Q: The target is a bleomycin resistance protein from Bacteroidota: MPDLQHHFSHAASVMPVADMERSLHFYRDQLGFELSFTWQEPVSYAIVRGGENVQIHLSLRDQPATGDDRKNSRVMIYVFVHDIDGLYQTYQERKVKIKTPIGDRDYKMRDFDVEDPDGHLICFGAG

The starting minibinder is: GLPEKGEKTYPLTFKSKSGKSKLHEYVAVRSEEKLEKIREDPEISKVGDELVKMAEKGVKADDPKVMALNEKLAKLIEELKKKLN

The predicted pose of the binder on its target:
Amino acid sequence: MPDLQHHFSHAASVMPVADMERSLHFYRDQLGFELSFTWQEPVSYAIVRGGENVQIHLSLRDQPATGDDRKNSRVMIYVFVHDIDGLYQTYQERKVKIKTPIGDRDYKMRDFDVEDPDGHLICFGAG
Amino acid sequence: GLPEKGEKTYPLTFKSKSGKSKLHEYVAVRSEEKLEKIREDPEISKVGDELVKMAEKGVKADDPKVMALNEKLAKLIEELKKKLN
């Protein structure tokens, strides 16, 4: 059977957002991702990158999310990082609100997570 | 990619002929001279113009063709940037 592994390159998470400027401030200025792409003005779609391998797409919602839609549309991403303790210290110095404090987990990772302005979760971890 | 020491990030803008639709690729380079060489590249310009024509027609950014062309554009920019170093 043909091996399919050579087809796979990378992935991105798409985050629906209510307020593009608010989200860009969070991802760029607080978390330190780099803006690589914007579509239209006012911006309706943006891509931020973490190094070569992490992409987060921000998609402006056409309509405000309500009630159960916010909970059901919540995105989670796990970002593997090189220096988890250094990143955590930097985020504390920047006063980034930590949702789950850093700790060693029984699944053999050291991680923490943050919540973005729309309720999406970004977990940062190292094994 | 991410800016290295001595690099600044500049918007590389593509506008529709009407001027009403646009997109930006954000490029980290050490000089505006390198940015201008990237802007002048025929293949980069062609792909950027195709993307902005789709934007003018109201195509959304999450359309698979837009995503594929943007990926191609980003790769072309990075490849040329590396050659200019």
């Amino acid at each position: 059977m043909p091996d399919l592994q050579h087809h796979f390159s990378h992935a991105a998470s798409v985050m629906p957002v209510a307020d593009m400027e608010r989200s860009l401030h969070f991802y760029r200025d607080q978390l330190g991702f780099e803006l690589s792409f914007t579509w239209q003005e006012p911006v309706s779609y943006a891509i931020v990158r973490g190094g070569e391998n992490v992409q987060i797409h921000l998609s402006l919602r056409d309509q405000p999310a309500t009630g159960d839609d916010r909970k059901n549309s919540r995105v989670m991403i796990y970002v593997f990082v090189h220096d988890i303790d250094g990143l955590y210290q930097t985020y504390q110095e920047r006063k980034v609100k930590i949702k789950t404090p850093i700790g060693d987990r029984d699944y053999k990772m050291r991680d923490f997570d943050v919540e973005d302005p729309d309720g999406h979760l970004i977990c940062f971890g190292a094994g | 990619g991410l800016p290295e020491k001595g690099e600044k990030t500049y918007p590389l803008t593509f506008k529709s002929k009407s001027g009403k639709s646009k997109l930006h690729e954000y490029v980290a380079v050490r000089s505006e001279e390198k940015l201008e060489k990237i802007r002048e590249d025929p293949e980069i310009s062609k792909v950027g113009d195709e993307l902005v024509k789709m934007a003018e027609k109201g195509v959304k950014a999450d359309d698979p063709k837009v995503m594929a062309l943007n990926e191609k554009l980003a790769k072309l920019i990075e490849e040329l940037k590396k050659k200019l170093n």

A: All structures and outcomes here are computed, with each effect drawn from comparing predicted interfaces, and none is measured.

Q: Take alanine in place of binder Leu2, a loop residue against target Glu34 and Gly51, with glutamine in place of Leu51 and serine in place of Ala55, both on helix 2 against target Trp39. Is affinity likely to rise or fall?

A: It likely falls. Ala2 only grazes Glu34. Gln51 and Ser55 still meet Trp39, but polar groups may suit its broad ring less well.

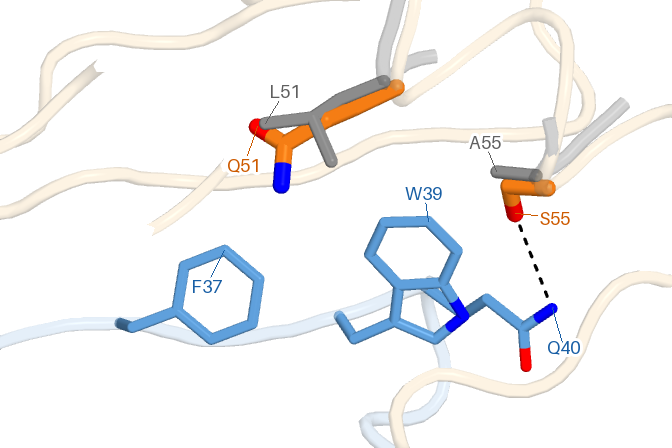
Serine in place of Ala55 and glutamine in place of Leu51 near target Phe37, Trp39 and Gln40, with old side chains gray, new ones orange and target residues blue. Only one of the repeated predictions is pictured each time, with dashes for its possible hydrogen bonds; some don't hold up in repeat predictions, and the text doesn't count them.

Q: Next come leucine in place of Pro3, serine in place of Lys22, isoleucine in place of Val59 and tyrosine in place of Asn70. The old residues respectively contact target Glu34, salt-bridge Glu41, graze Trp39 and rest on Phe37. Stronger binder, weaker or unchanged?

A: Weaker, by prediction. Tyr70 reaches target Ile47, but Ser22 trades the salt bridge for a hydrogen bond, and binder Leu23 and Glu25 leave Phe37. Those losses may outweigh the gain.

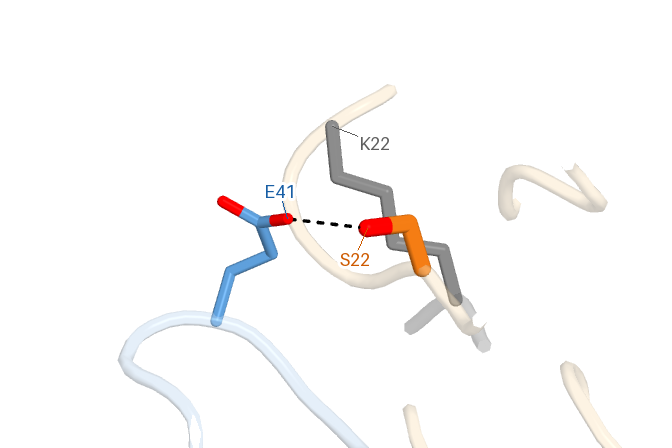
Serine in place of Lys22, beside target Glu41.

Q: Does binding improve with tyrosine in place of Pro3, methionine in place of His24 and tryptophan in place of Ala61? His24, on strand 2, pairs backbones with target Thr38, while loop residue Ala61 nestles against target Trp39 and Tyr45.

A: No, predicted binding drops sharply. No reliable complex emerges, so contacts cannot explain the drop.

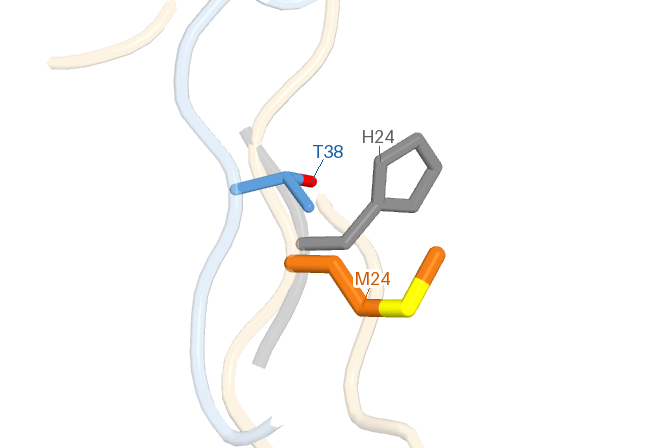
Methionine in place of His24, beside target Thr38.

Q: Consider alanine in place of Leu23, phenylalanine in place of Tyr26, valine in place of Ala55 and aspartate in place of Glu71. Leu23 covers target Phe37 and Trp39, Tyr26 lies along target Leu35 through Thr38, and Glu71 grazes target His10. Where does this candidate stand?

A: Far behind the working design, as modelled, with its placement uncertain. Shrinking Leu23 could uncover both rings, but no swap can be singled out.

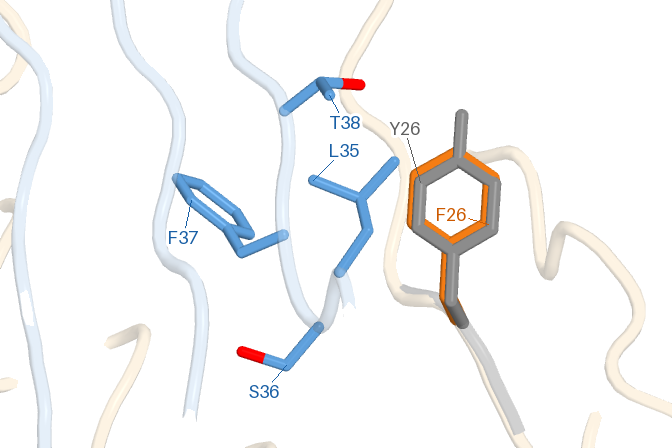
Phenylalanine in place of Tyr26, along target Leu35, Ser36, Phe37 and Thr38.

Q: Would affinity rise or fall with glutamate in place of Leu2, serine in place of Ala55 and lysine in place of Glu25, which rests on target Phe37?

A: It is expected to fall. Glu2 leaves target Glu34, perhaps through charge repulsion, Lys25 only brushes Phe37, and position 55 loses its bond to target Gln40.

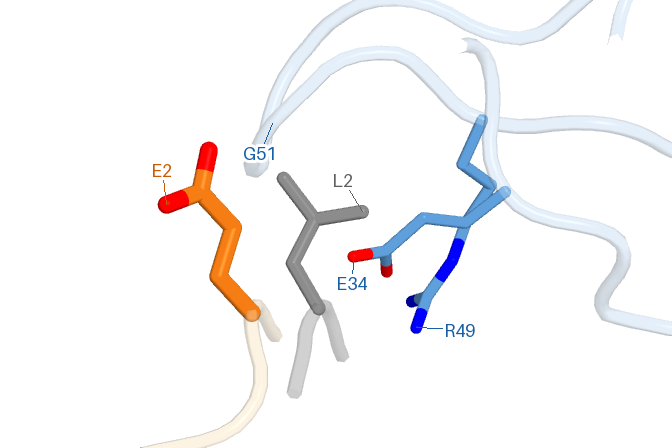
Glutamate in place of Leu2, near target Glu34, Arg49 and Gly51.

Q: How would you sort isoleucine in place of Leu23, glutamine in place of Glu25 and serine in place of binder Asp62, which skims target Tyr45?

A: As a weaker binder, by prediction. Ile23 keeps both rings, but Gln25 loosens from target Phe37 and Ser62 has no stable partner. Thinner packing may be the cost.

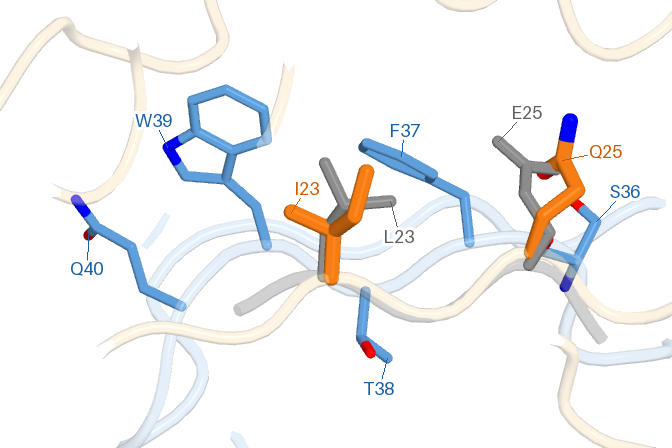
Isoleucine in place of Leu23 and glutamine in place of Glu25, along target Ser36 through Gln40.

Q: Is binding enhanced by histidine in place of Leu2, arginine in place of His24, histidine in place of Glu25 and methionine in place of Leu51? Here the old residues meet target Glu34, Thr38, Phe37 and Trp39, respectively.

A: Yes, predicted binding improves, and this becomes the working design. His2 hydrogen-bonds to Glu34, Arg24 adds a salt bridge to target Glu41, His25 rests on Phe37, and flexible Met51 spans Phe37 and Trp39. Charge pairing and wider ring coverage may both help.

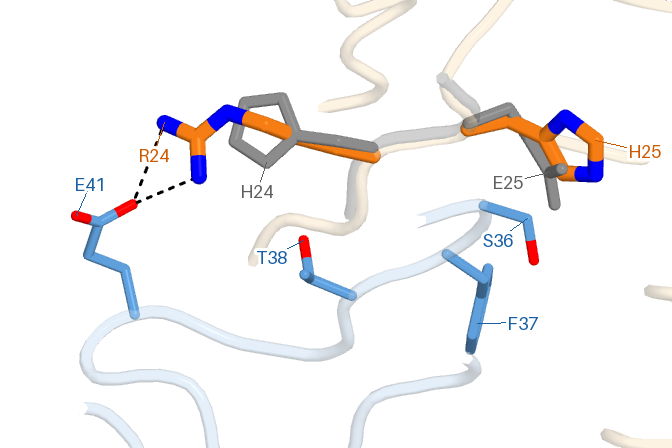
Arginine in place of His24 and histidine in place of Glu25, near target Ser36, Phe37, Thr38 and Glu41.

Q: Now take isoleucine in place of Pro3, threonine in place of Ala55, and tyrosine in place of both Val66 and Glu71 on helix 3. Ala55 and Val66 both press on target Trp39. Ahead or behind?

A: Far behind, in the prediction. Thr55 and Tyr66 hydrogen-bond to Trp39, but bonds to target Gln40 and Glu34 vanish. Extra bulk around the ring may displace the binder.

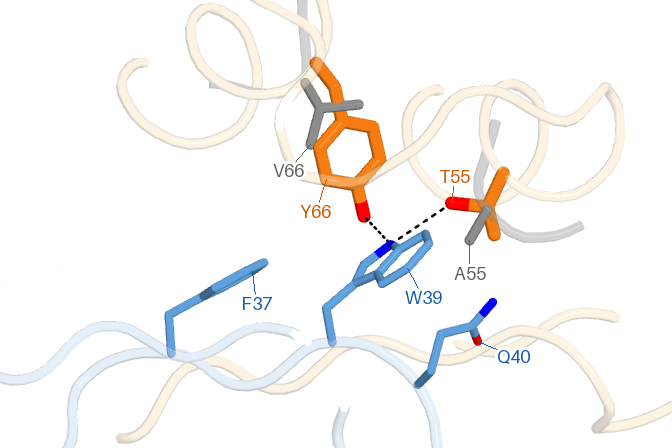
Threonine in place of Ala55 and tyrosine in place of Val66, near target Phe37, Trp39 and Gln40.

Q: Assess leucine in place of His2, valine in place of Ser21, isoleucine in place of Leu23 and asparagine in place of Arg24. Ser21, in a loop, hydrogen-bonds to target Gln40.

A: A large loss of affinity is likely. Leu2 and Val21 give up their hydrogen bonds, and Ile23 leaves target Phe37. Short, neutral Asn24 bonds to target Thr38 but cannot salt-bridge Glu41, which probably contributes.

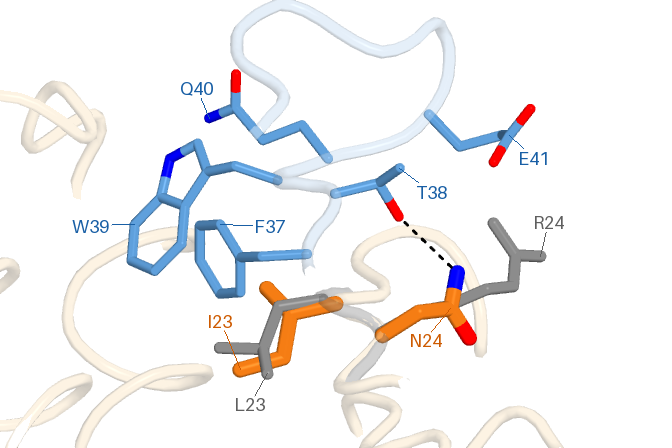
Asparagine in place of Arg24 and isoleucine in place of Leu23, along target Phe37 through Glu41.

Q: Keep those swaps at 2, 21 and 24, leave Leu23 alone, and add arginine in place of Lys22, which bonds to target Gln40 and rests on Glu41. Stronger, weaker or unchanged?

A: Much weaker, as computed. Arg22 keeps the strand pairing, but the Glu41 salt bridge and Glu34 bonds are again missing, which points toward the shared swaps.

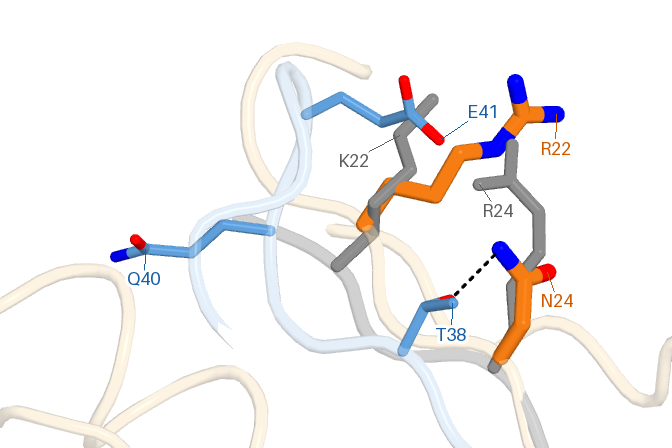
Arginine in place of Lys22 and asparagine in place of Arg24, near target Thr38, Gln40 and Glu41.

Q: Does binding improve with valine in place of Ser21, methionine in place of Leu23 and glutamate in place of Val59, the loop residue grazing target Trp39?

A: Yes, by prediction, and all three carry forward. Glu59 makes a backbone hydrogen bond to Trp39, while unbranched Met23 may fit target Phe37 and Trp39 more comfortably. Val21 gives up the Gln40 bond, so that bond seems dispensable.

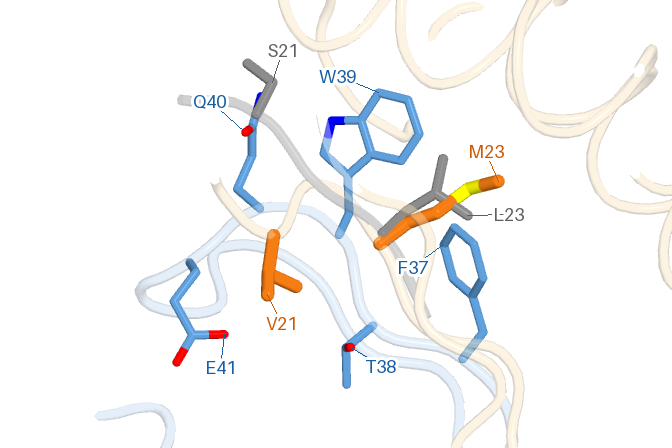
Methionine in place of Leu23 and valine in place of Ser21, along target Phe37 through Glu41.

Q: Where do isoleucine in place of Val21 and arginine in place of both Tyr26 and Lys60 stand? Val21 brushes target Gln40 and Glu41, Tyr26 lies on target Leu35 and Ser36, and Lys60 skims target Trp39.

A: Far behind, as modelled. Arg60 salt-bridges target Asp62 and Ile21 rests on Glu41, but Arg26 sits near target Arg28, where like charges probably repel.

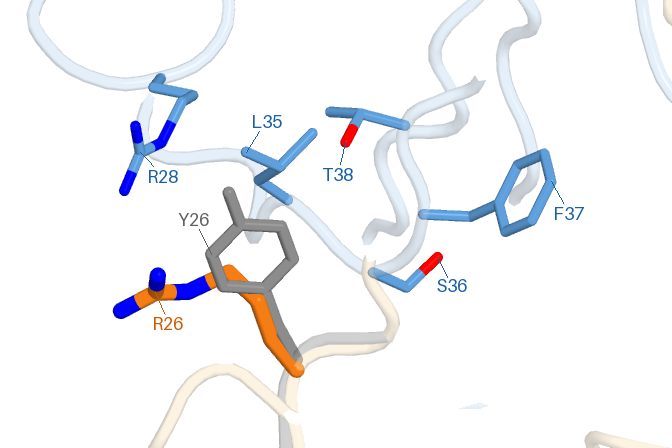
Arginine in place of Tyr26, near target Arg28 and Leu35 through Thr38.

Q: Is a gain or loss likely from lysine in place of Val21 and tryptophan in place of both Arg24 and Met54? Met54, on helix 2, lightly touches target Trp39.

A: A large loss is predicted, and the binder finds no dependable position. Tryptophan cannot replace the salt bridge to target Glu41, though the cause remains uncertain.

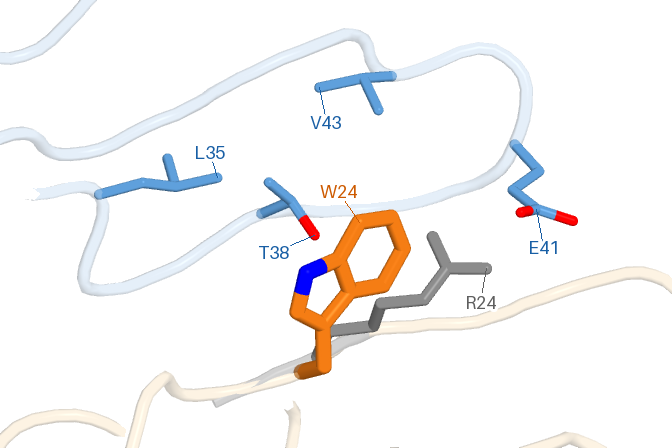
Tryptophan in place of Arg24, near target Leu35, Thr38, Glu41 and Val43.

Q: Sort lysine in place of Pro3, arginine in place of Lys22 and leucine in place of Met54. Pro3 now just skims target Glu34, and Lys22 only pairs backbones with target Gln40.

A: A stronger binder, by prediction, and the new working design. Arg22 adds a hydrogen bond to Gln40, a plausible contributor. Lys3 and Leu54 stay peripheral, so contacts say little about their share.

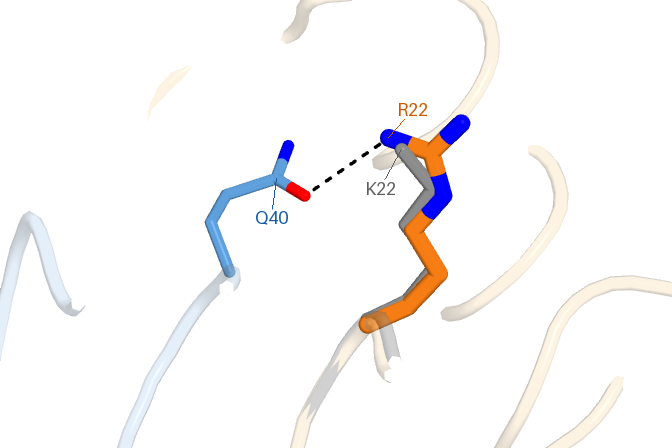
Arginine in place of Lys22, beside target Gln40.

Q: Is binding enhanced by proline in place of Ala55, glutamate in place of Met67 and aspartate in place of Glu71? Ala55 holds target Trp39 and Gln40, and Met67 brushes target Tyr45.

A: No, computed binding falls steeply. Pro55 and Glu67 have no lasting contacts, and Glu59 loses its bond to Trp39. Proline may distort helix 2 and the following loop.

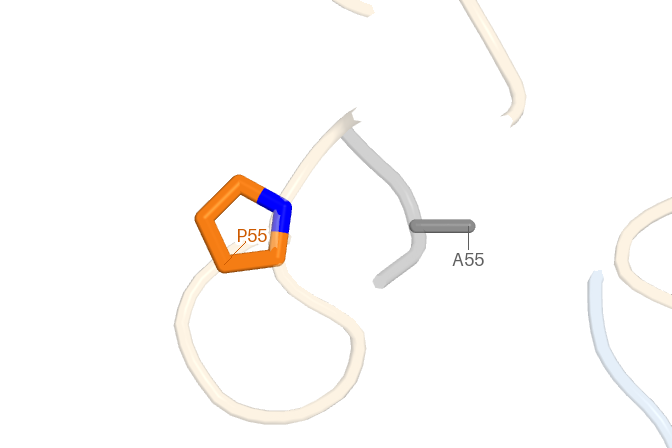
Proline in place of Ala55, with the old binder overlaid on the new pose and no target residue near enough to draw.

Q: Where do tyrosine in place of His2, tryptophan in place of Lys3, and methionine in place of both Ala61 and Asn70 stand? The old residues respectively touch target Glu52, Glu34, Trp39 with Tyr45, and Phe37.

A: About level, by prediction, so the working design stays. Met61 adds target Phe37 and Met70 adds Ile47, while Tyr2 and Trp3 drift free. Gains and losses may cancel.

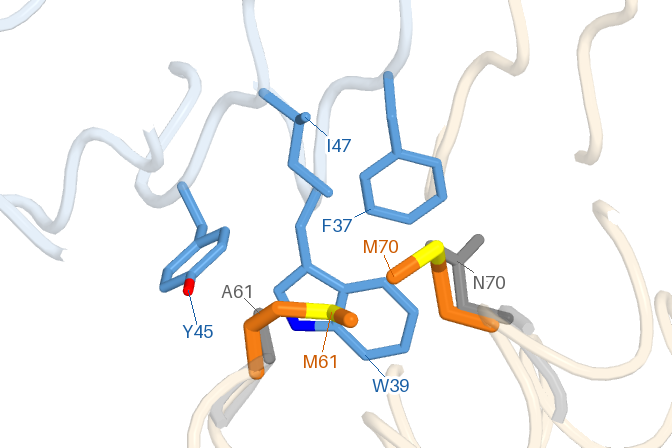
Methionine in place of both Ala61 and Asn70, near target Phe37, Trp39, Tyr45 and Ile47.

Q: Which design is best overall?

A: The one completed by Lys3, Arg22 and Leu54, which has a confidently modelled interface and is predicted to bind far better than the start: GHKEKGEKTYPLTFKSKSGKVRMRHYVAVRSEEKLEKIREDPEISKVGDEMVKLAEKGEKADDPKVMALNEKLAKLIEELKKKLN

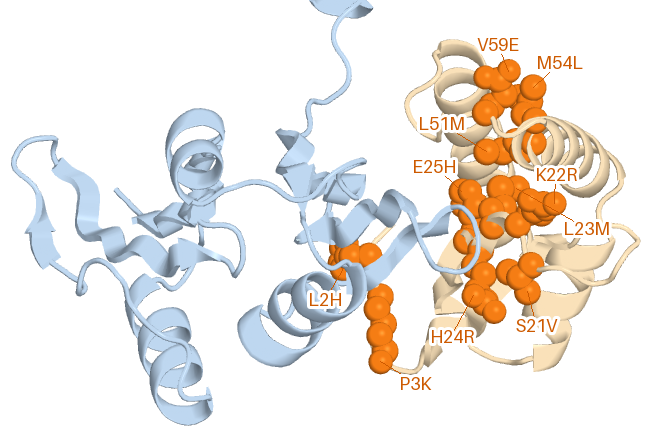
The final complex, with the target pale blue, the binder pale orange and side chains that differ from the start as orange spheres.

Q: What does this target want from a binder?

A: The predictions favor a strand whose positions 22, 24 and 26 pair backbones with target Gln40, Thr38 and Ser36. Arginine suits 22 and 24, bonding to Gln40 and salt-bridging Glu41, and tyrosine suits 26. Target Phe37 and Trp39 call for a mostly nonpolar cover: flexible methionines at 23 and 51, compact Ala55 and Val66, and alanine or perhaps methionine at 61. His25 and Asn70 also rest on Phe37, while Glu59 bonds to Trp39 and Lys60 pairs with target Asp62.

The predictions argue against replacing Ala55, shortening or branching residue 23 at its first side-chain carbon, losing the charge at 24, or bringing positive charge near target Arg28. Since every candidate combines swaps, these single-position preferences remain inferences.